Designing a nanobody against an ArnR1-like winged helix-turn-helix protein

The target is an ArnR1-like winged helix-turn-helix domain-containing protein from Planctomycetia, possibly a single domain of it: MNRLLPKPQRSVLRTFHQYLMEPREMLCFWGAGWDKHHLALEELVEKELLVREKRPGAYSLTKAGFEMMRECERTGA

The starting nanobody, numbered sequentially like the target, is: DVQLVESGGGLVQPGGSLRLSCAASESIVSTENMAWYRQGPGEQRELVAVIFARGLIEYADSVKGRFTISRDNAKNMVYLLMSNLRPEDTAVYYCNRLSGTPWGQGTQVTVSS

Modelled complex:
């Protein structure tokens, strides 16, 4: 399978998909979820696919992040 | 609805190069996230490269270092420069907005010795 994003970053986007997140909706990461995902979360912020919100551990999808999330789910079967 | 016309495909030997072009019927190339996809025989259409409206570019692992996506906002065009082509790059190539519809006809790229 041909992938644009590394598996850790795709795992974060899948988490947003599992919670049915739309752009600008915040999803909070803490505890084990933070430990698992924090590097990928910051990498996705650097790529402008997520926004780091002011609330600690909270991130939201950009339009581009939402579109990439949908592409990952379409091809991730 | 936006019409998308892909061109520039053809038959090429392994190691060869091709430049694909995508013309959009509306001025969307500067404001939308634009992508190239490809679909090989019996396969799902897969994302190959993205140029985001803000300028960030991402490539599929299998094409990094060989393919270059670009755009010309004034001409409302998106391009895909393909170098060092391999038989596994054989596919119909499509352009679109990221996660967009509808699709154009695509342009066939065949890499064969």

All structures and binding outcomes here are computational predictions, and none comes from an assay.

If we make N33D, E58D and S99G in the starting nanobody, our initial reference, do we lose affinity?

Result: Yes, predicted affinity falls sharply. In the reference, the binder's N33 in CDR1 hydrogen bonds to target E67, E58 in CDR2 forms a salt bridge with target K47, and S99 in CDR3 hydrogen bonds to target E67 and E71. The candidate has no reliable docking position. Aspartate at 33 might be repelled by E67, and at 58 it might fall short of K47, but the effects cannot be separated.

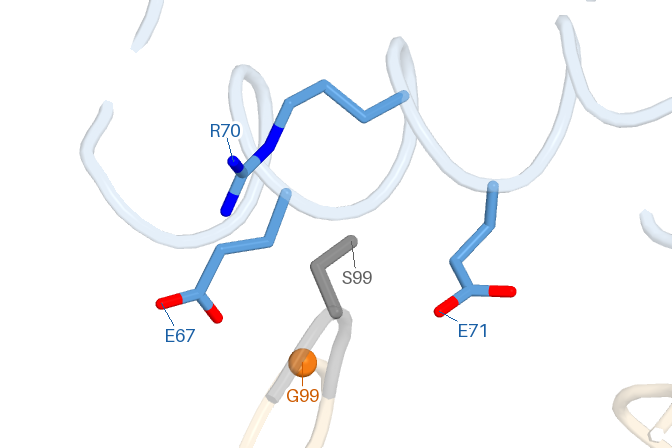
S99G near target E67, R70 and E71, with the old side chain in gray, the new one in orange and target residues in blue. Dashes in these pictures mark polar contacts in a single prediction; some don't hold up in repeat predictions, and the text doesn't count them.

Before E32W goes on the order sheet, is it expected to hurt binding?

Result: Yes, predicted binding suffers. The binder's E32, in CDR1, forms a salt bridge with target K63 while sitting near the like-charged target E67. Tryptophan removes both attraction and repulsion and adds a bulky ring. No convincing complex emerges, so it is unclear whether lost charge or added size is responsible.

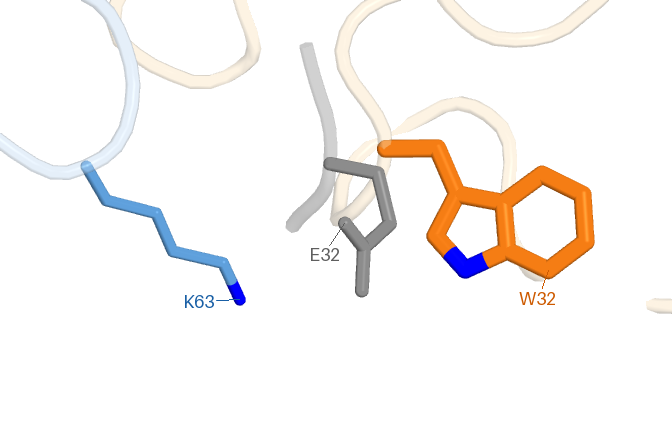
E32W beside target K63.

Is the candidate with A53R, R54K and L98I predicted to improve on the reference?

Result: Yes, it is a predicted improvement. In CDR2, A53 had no lasting contact, whereas R53 forms a salt bridge with E48 in a target loop. K54 retains the bridge that R54 made to the same glutamate. In CDR3, I98 still rests against target E67 and M68 but gives up leucine's contact with E71.

Elsewhere, the binder's F52 gains contact with target K47, and E58 with target L4 and P6, while E32 and N33 lose their bonds to the target. Extra positive charge beside E48 is a plausible benefit, though no substitution can take sole credit. All three carry forward into the new reference.

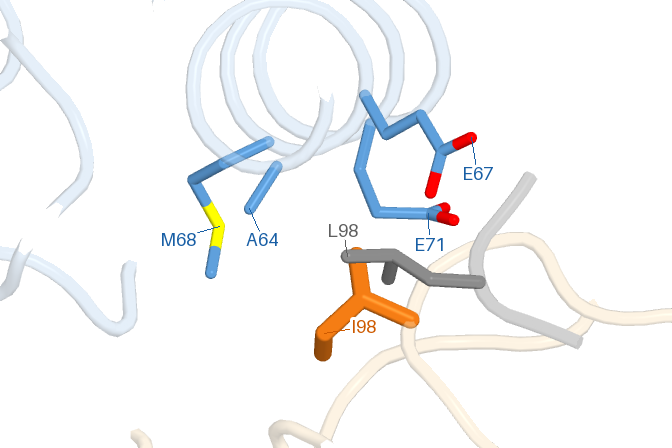
L98I with target A64, E67, M68 and E71.

Would swapping the reference for a candidate with R53Y, K54H and L56W improve our hit?

Result: No, it is a major predicted setback, with no dependable binding arrangement. Tyrosine and a mostly neutral histidine replace the CDR2 residues that pair with target E48. Tryptophan also needs more room than L56, which lies against target E46 and K47. Lost attraction and crowding could both contribute.

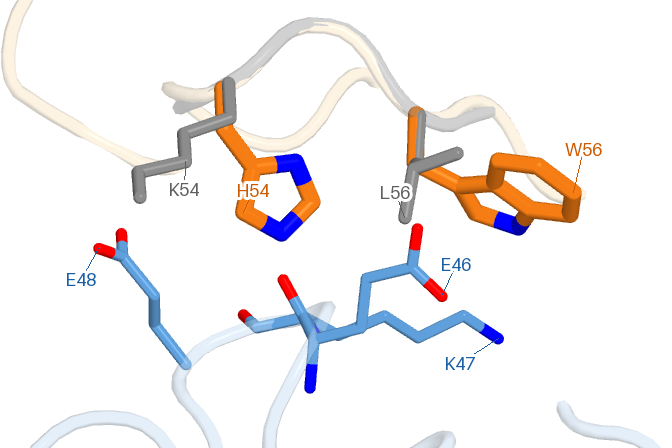
K54H and L56W, overlaid on the reference pose, near target E46, K47 and E48.

How do F52L, E58D and S99A alter the way the binder recognises the target?

Result: Predicted recognition is much worse, and the binder's placement becomes uncertain. The reference's F52, in CDR2, nestles against target K47, L49 and M68, and leucine offers less surface there. Aspartate shortens the side chain that reaches from position 58 to K47, and alanine cannot make S99's hydrogen bond to target E71. Which change matters is unresolved.

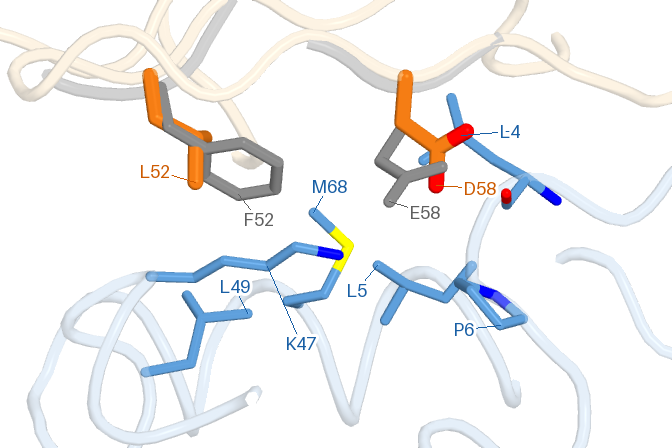
E58D and F52L, overlaid on the reference pose, with target L4, L5, P6, K47, L49 and M68.

If we make F52Y, do we lose affinity?

Result: No, predicted affinity is about the same. Tyrosine keeps the ring against target K47 and L49 but loses M68. Small adjustments follow, with the binder's N33 gaining a hydrogen bond to the backbone of target K47 and I98 slipping away from M68. The site seems to accept an added hydroxyl without rewarding it, so the reference keeps F52.

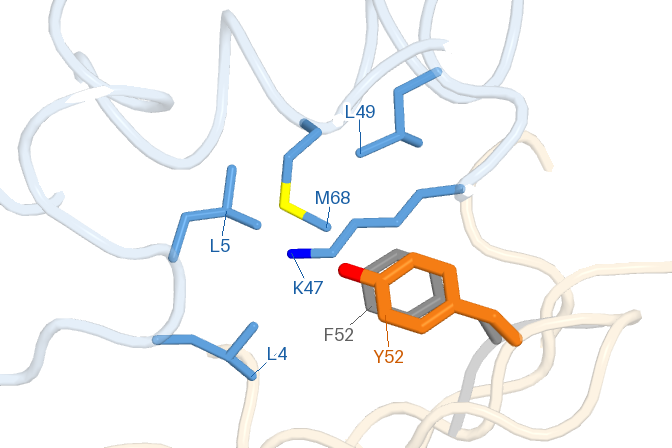
F52Y among target L4, L5, K47, L49 and M68.

Before we order F52M, R53K and L56V together, should we expect them to hurt binding?

Result: Yes, predicted binding suffers badly, and no credible pose is found. These CDR2 substitutions look conservative, but methionine lacks the flat ring that meets target L49 and M68, lysine offers target E48 a different hydrogen-bonding geometry, and valine has less reach toward target E46 and K47. Several small mismatches may add up, or one may dominate.

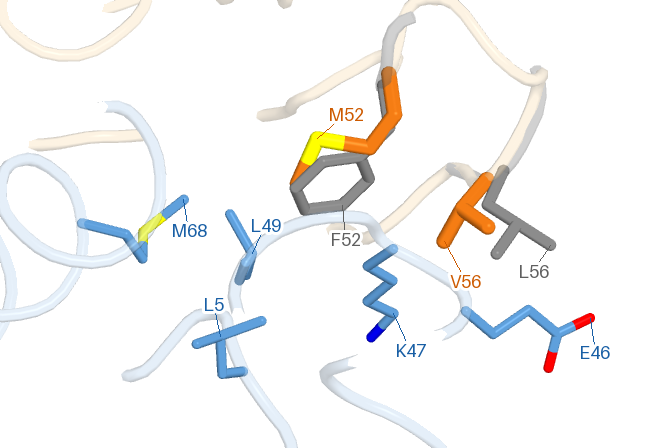
F52M and L56V, overlaid on the reference pose, near target L5, E46, K47, L49 and M68.

Is the candidate with F52Y, E58Q and Y59R predicted to be an improvement?

Result: No, it is a predicted step backward. The binder docks differently, with Y52 against target Y19, M21 and L27, and Q58 against target Y19 and W30. Both hydrogen bond to the backbone of target C28. Position 59, also in CDR2, goes from grazing target R3 and L4 to grazing W30.

Since F52Y alone was neutral, suspicion falls on the other substitutions or the combination. Glutamine cannot form the salt bridge with target K47, which may help hold the original pose.

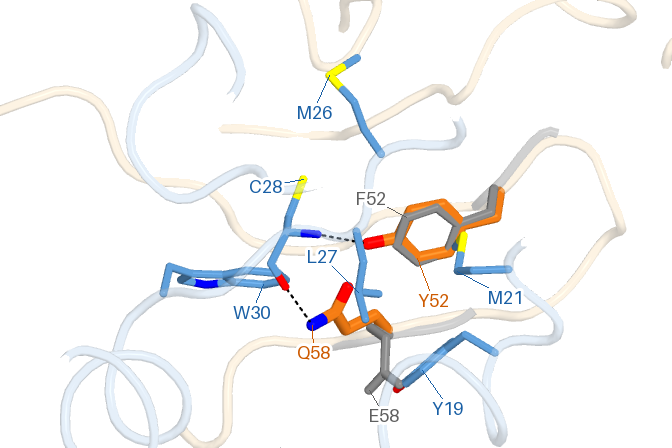
F52Y and E58Q, with the old binder overlaid on the new pose, near target Y19, M21, M26, L27, C28 and W30.

Would swapping the reference for the R53Y candidate improve our hit?

Result: No, the predicted setback is large. This substitution alone removes the salt bridge from position 53 to target E48 and leaves no trustworthy pose. The starting design docked with alanine here, so lost charge is probably only part of the story, and the rigid ring may also fit poorly. It could be enough to explain the earlier candidate that combined it with K54H and L56W.

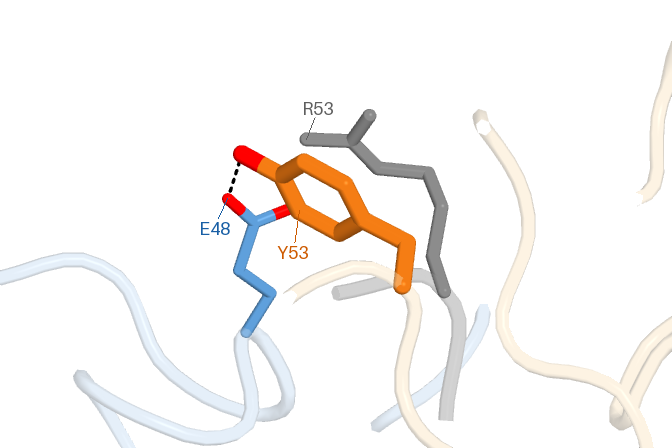
R53Y beside target E48.

How do N33K, F52W and S99R alter recognition of the target?

Result: Recognition is predicted to worsen greatly, with no well-defined complex. Every new side chain is larger than the old. The binder's N33 only brushed target L49 and A64, F52 already lay against target K47, L49 and M68, and S99 sat against target E67 and E71. Arginine might seem suited to those glutamates, but any attraction does not rescue the combination. Crowding is one possible cause.

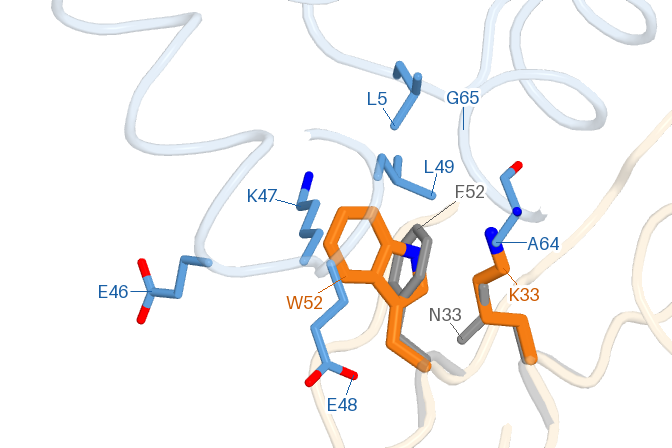
F52W and N33K, overlaid on the reference pose, with target L5, E46, K47, E48, L49, A64 and G65.

If we make I98F, do we lose affinity?

Result: Yes, predicted affinity falls. Phenylalanine keeps this CDR3 position against target E67 and M68 and adds A64, so the contacts alone do not explain the decline. The helix surface may suit an aliphatic side chain better than a broad ring. The reference keeps I98.

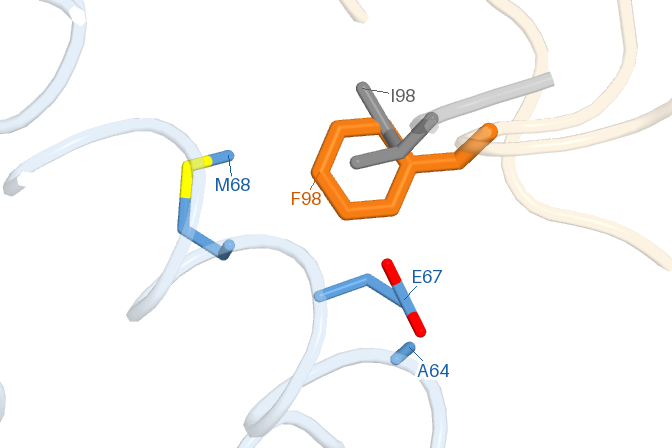
I98F against target A64, E67 and M68.

Before F52D goes on the order sheet, is it expected to hurt binding?

Result: Yes, predicted binding suffers severely, and the binder has no settled position. The F52 ring covered target L49, M68 and part of K47. Aspartate is small, charged and costly to strip of water. Together with the tolerance of tyrosine, this suggests that the patch needs nonpolar cover, despite the nearby lysine.

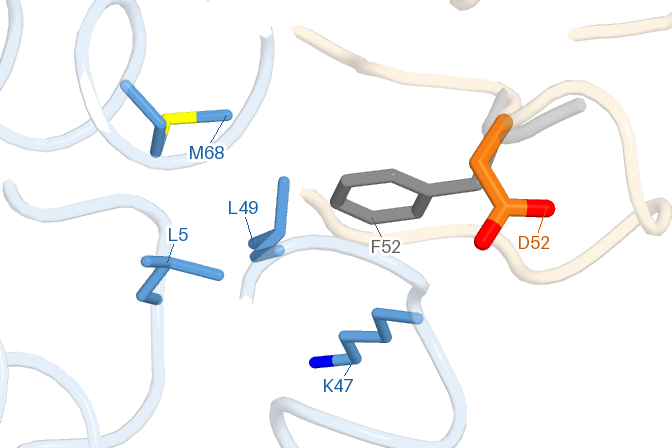
F52D, overlaid on the reference pose, near target L5, K47, L49 and M68.

Is S99G on its own predicted to improve on the reference?

Result: Yes, it is a predicted improvement. The binder's S99 leaned on target E67 and hydrogen bonded to E71, while glycine only skims E67. The contacts offer no reason for the gain, though glycine may let CDR3 settle more comfortably. This also hints that N33D or E58D caused the trouble in the first candidate, albeit in a different background. G99 joins the reference.

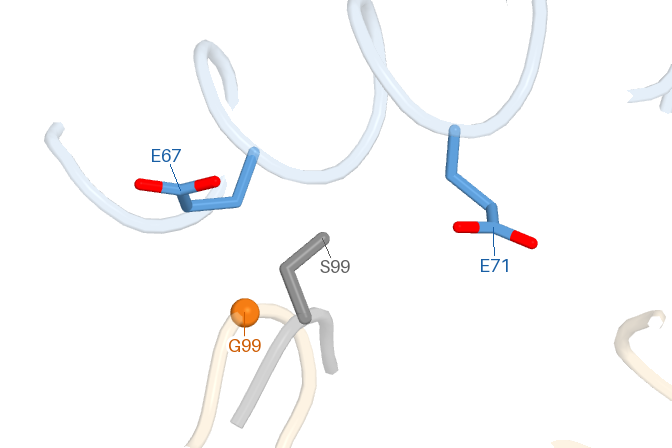
S99G beside target E67 and E71.

Would swapping the reference for the E58L candidate improve our hit?

Result: No, it is a large predicted setback. The binder's E58 lay against target L4, P6 and K47 and formed a salt bridge with that lysine. Leucine makes only glancing contact with L4, L5 and K47. The binder's R53 also loses its bridge to target E48, and a restored hydrogen bond from N33 to target E67 does not compensate.

Glutamate seems to supply both the reach and the charge needed to anchor CDR2. That fits the poor predictions for the combinations containing shorter aspartate or neutral glutamine.

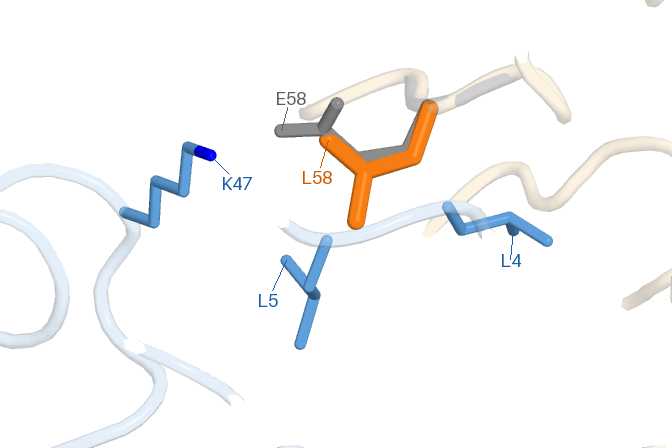
E58L, with the old binder overlaid on the new pose, near target L4, L5 and K47.

How do R53Y, L56I and G99E alter recognition of the target?

Result: Predicted recognition deteriorates sharply, leaving no reliable pose. R53Y, which removes a salt bridge to target E48, was already very damaging alone. Isoleucine reshapes the contact with target E46 and K47, and glutamate at 99 brings negative charge near target E67, but neither can be judged separately.

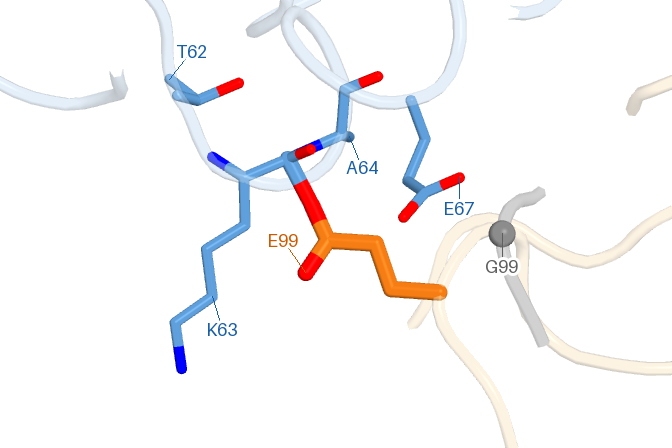
G99E near target T62, K63, A64 and E67.

If we make F52L, Y59V and G99P, do we lose affinity?

Result: Yes, predicted affinity drops steeply, and no convincing complex forms. The binder loses the ring facing target K47, L49 and M68, along with a tyrosine that only brushed target R3 and L4. Proline also restricts the CDR3 backbone beside target E67. The missing F52 ring is a reasonable suspect, but F52L is never tested alone.

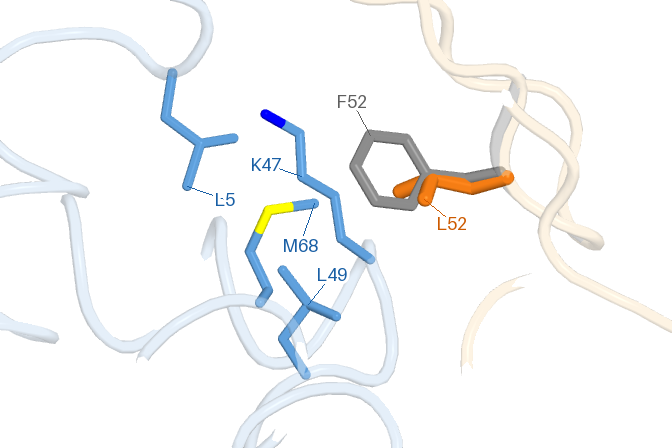
F52L, overlaid on the reference pose, with target L5, K47, L49 and M68.

Before we order N33A, G100P and T101G together, should we expect them to hurt binding?

Result: No, they are predicted to help. In CDR1, alanine gives up N33's faint contact with target L49 and A64. In CDR3, P100 rests against target E67, where glycine had no lasting contact, and position 101 stays clear of the target. The binder's K54 gains a salt bridge with target E46, while F52 loses M68. Proline may steady the loop as well as adding contact, but the gain belongs to the set, and all three carry forward.

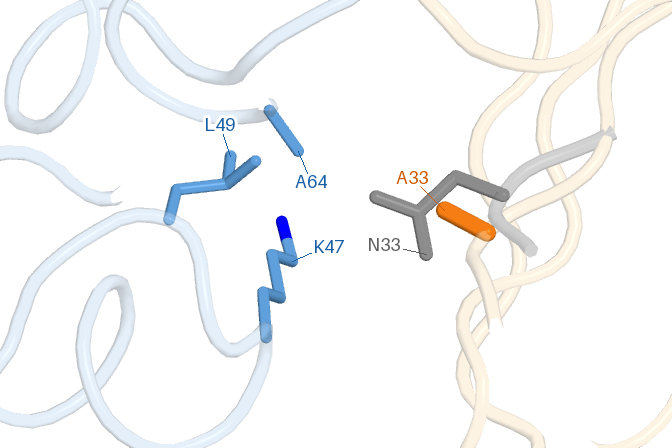
N33A near target K47, L49 and A64.

This candidate is the best overall. It carries N33A, A53R, R54K, L98I, S99G, G100P and T101G, has a confidently modelled interface, and is predicted to bind far better than the starting design.

Its sequence is: DVQLVESGGGLVQPGGSLRLSCAASESIVSTEAMAWYRQGPGEQRELVAVIFRKGLIEYADSVKGRFTISRDNAKNMVYLLMSNLRPEDTAVYYCNRIGPGPWGQGTQVTVSS

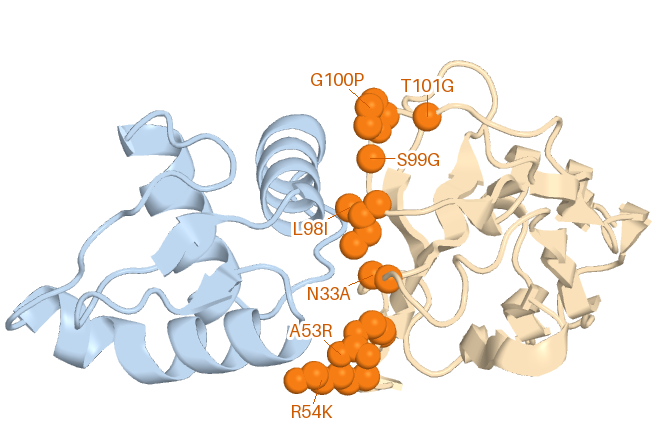
The final complex, with the target in pale blue, the binder in pale orange and side chains that differ from the start as orange spheres.

For this target, the predictions favor a CDR2 that matches the charged stretch from E46 to E48. In the binder, R53 pairs with target E48, K54 with target E46, and E58 with target K47 while also resting on L4 and P6. Position 52 does best with phenylalanine or tyrosine over target K47 and L49, with L56 providing nonpolar contact alongside.

In CDR3, the predictions favor isoleucine over phenylalanine at 98, against target E67 and M68, and glycine over serine at 99. P100 and a small residue at 33 belong to the best combination, though neither is tested alone.

The rest of the modelled interface comes from residues that are never varied. The binder's E46, D61 and S62 hydrogen bond to the target's N2 and R3 region, V50 covers target L4, L47 meets target M68 and E71, and the R45 backbone bonds to target R74.

The clearest things to avoid, according to the predictions, are aspartate at 52, tyrosine at 53 and leucine at 58, followed by tryptophan at 32 and phenylalanine at 98. Extra contacts are no guarantee of progress, since predicted binding falls with a ring that touches more of the target and rises with a glycine that touches less.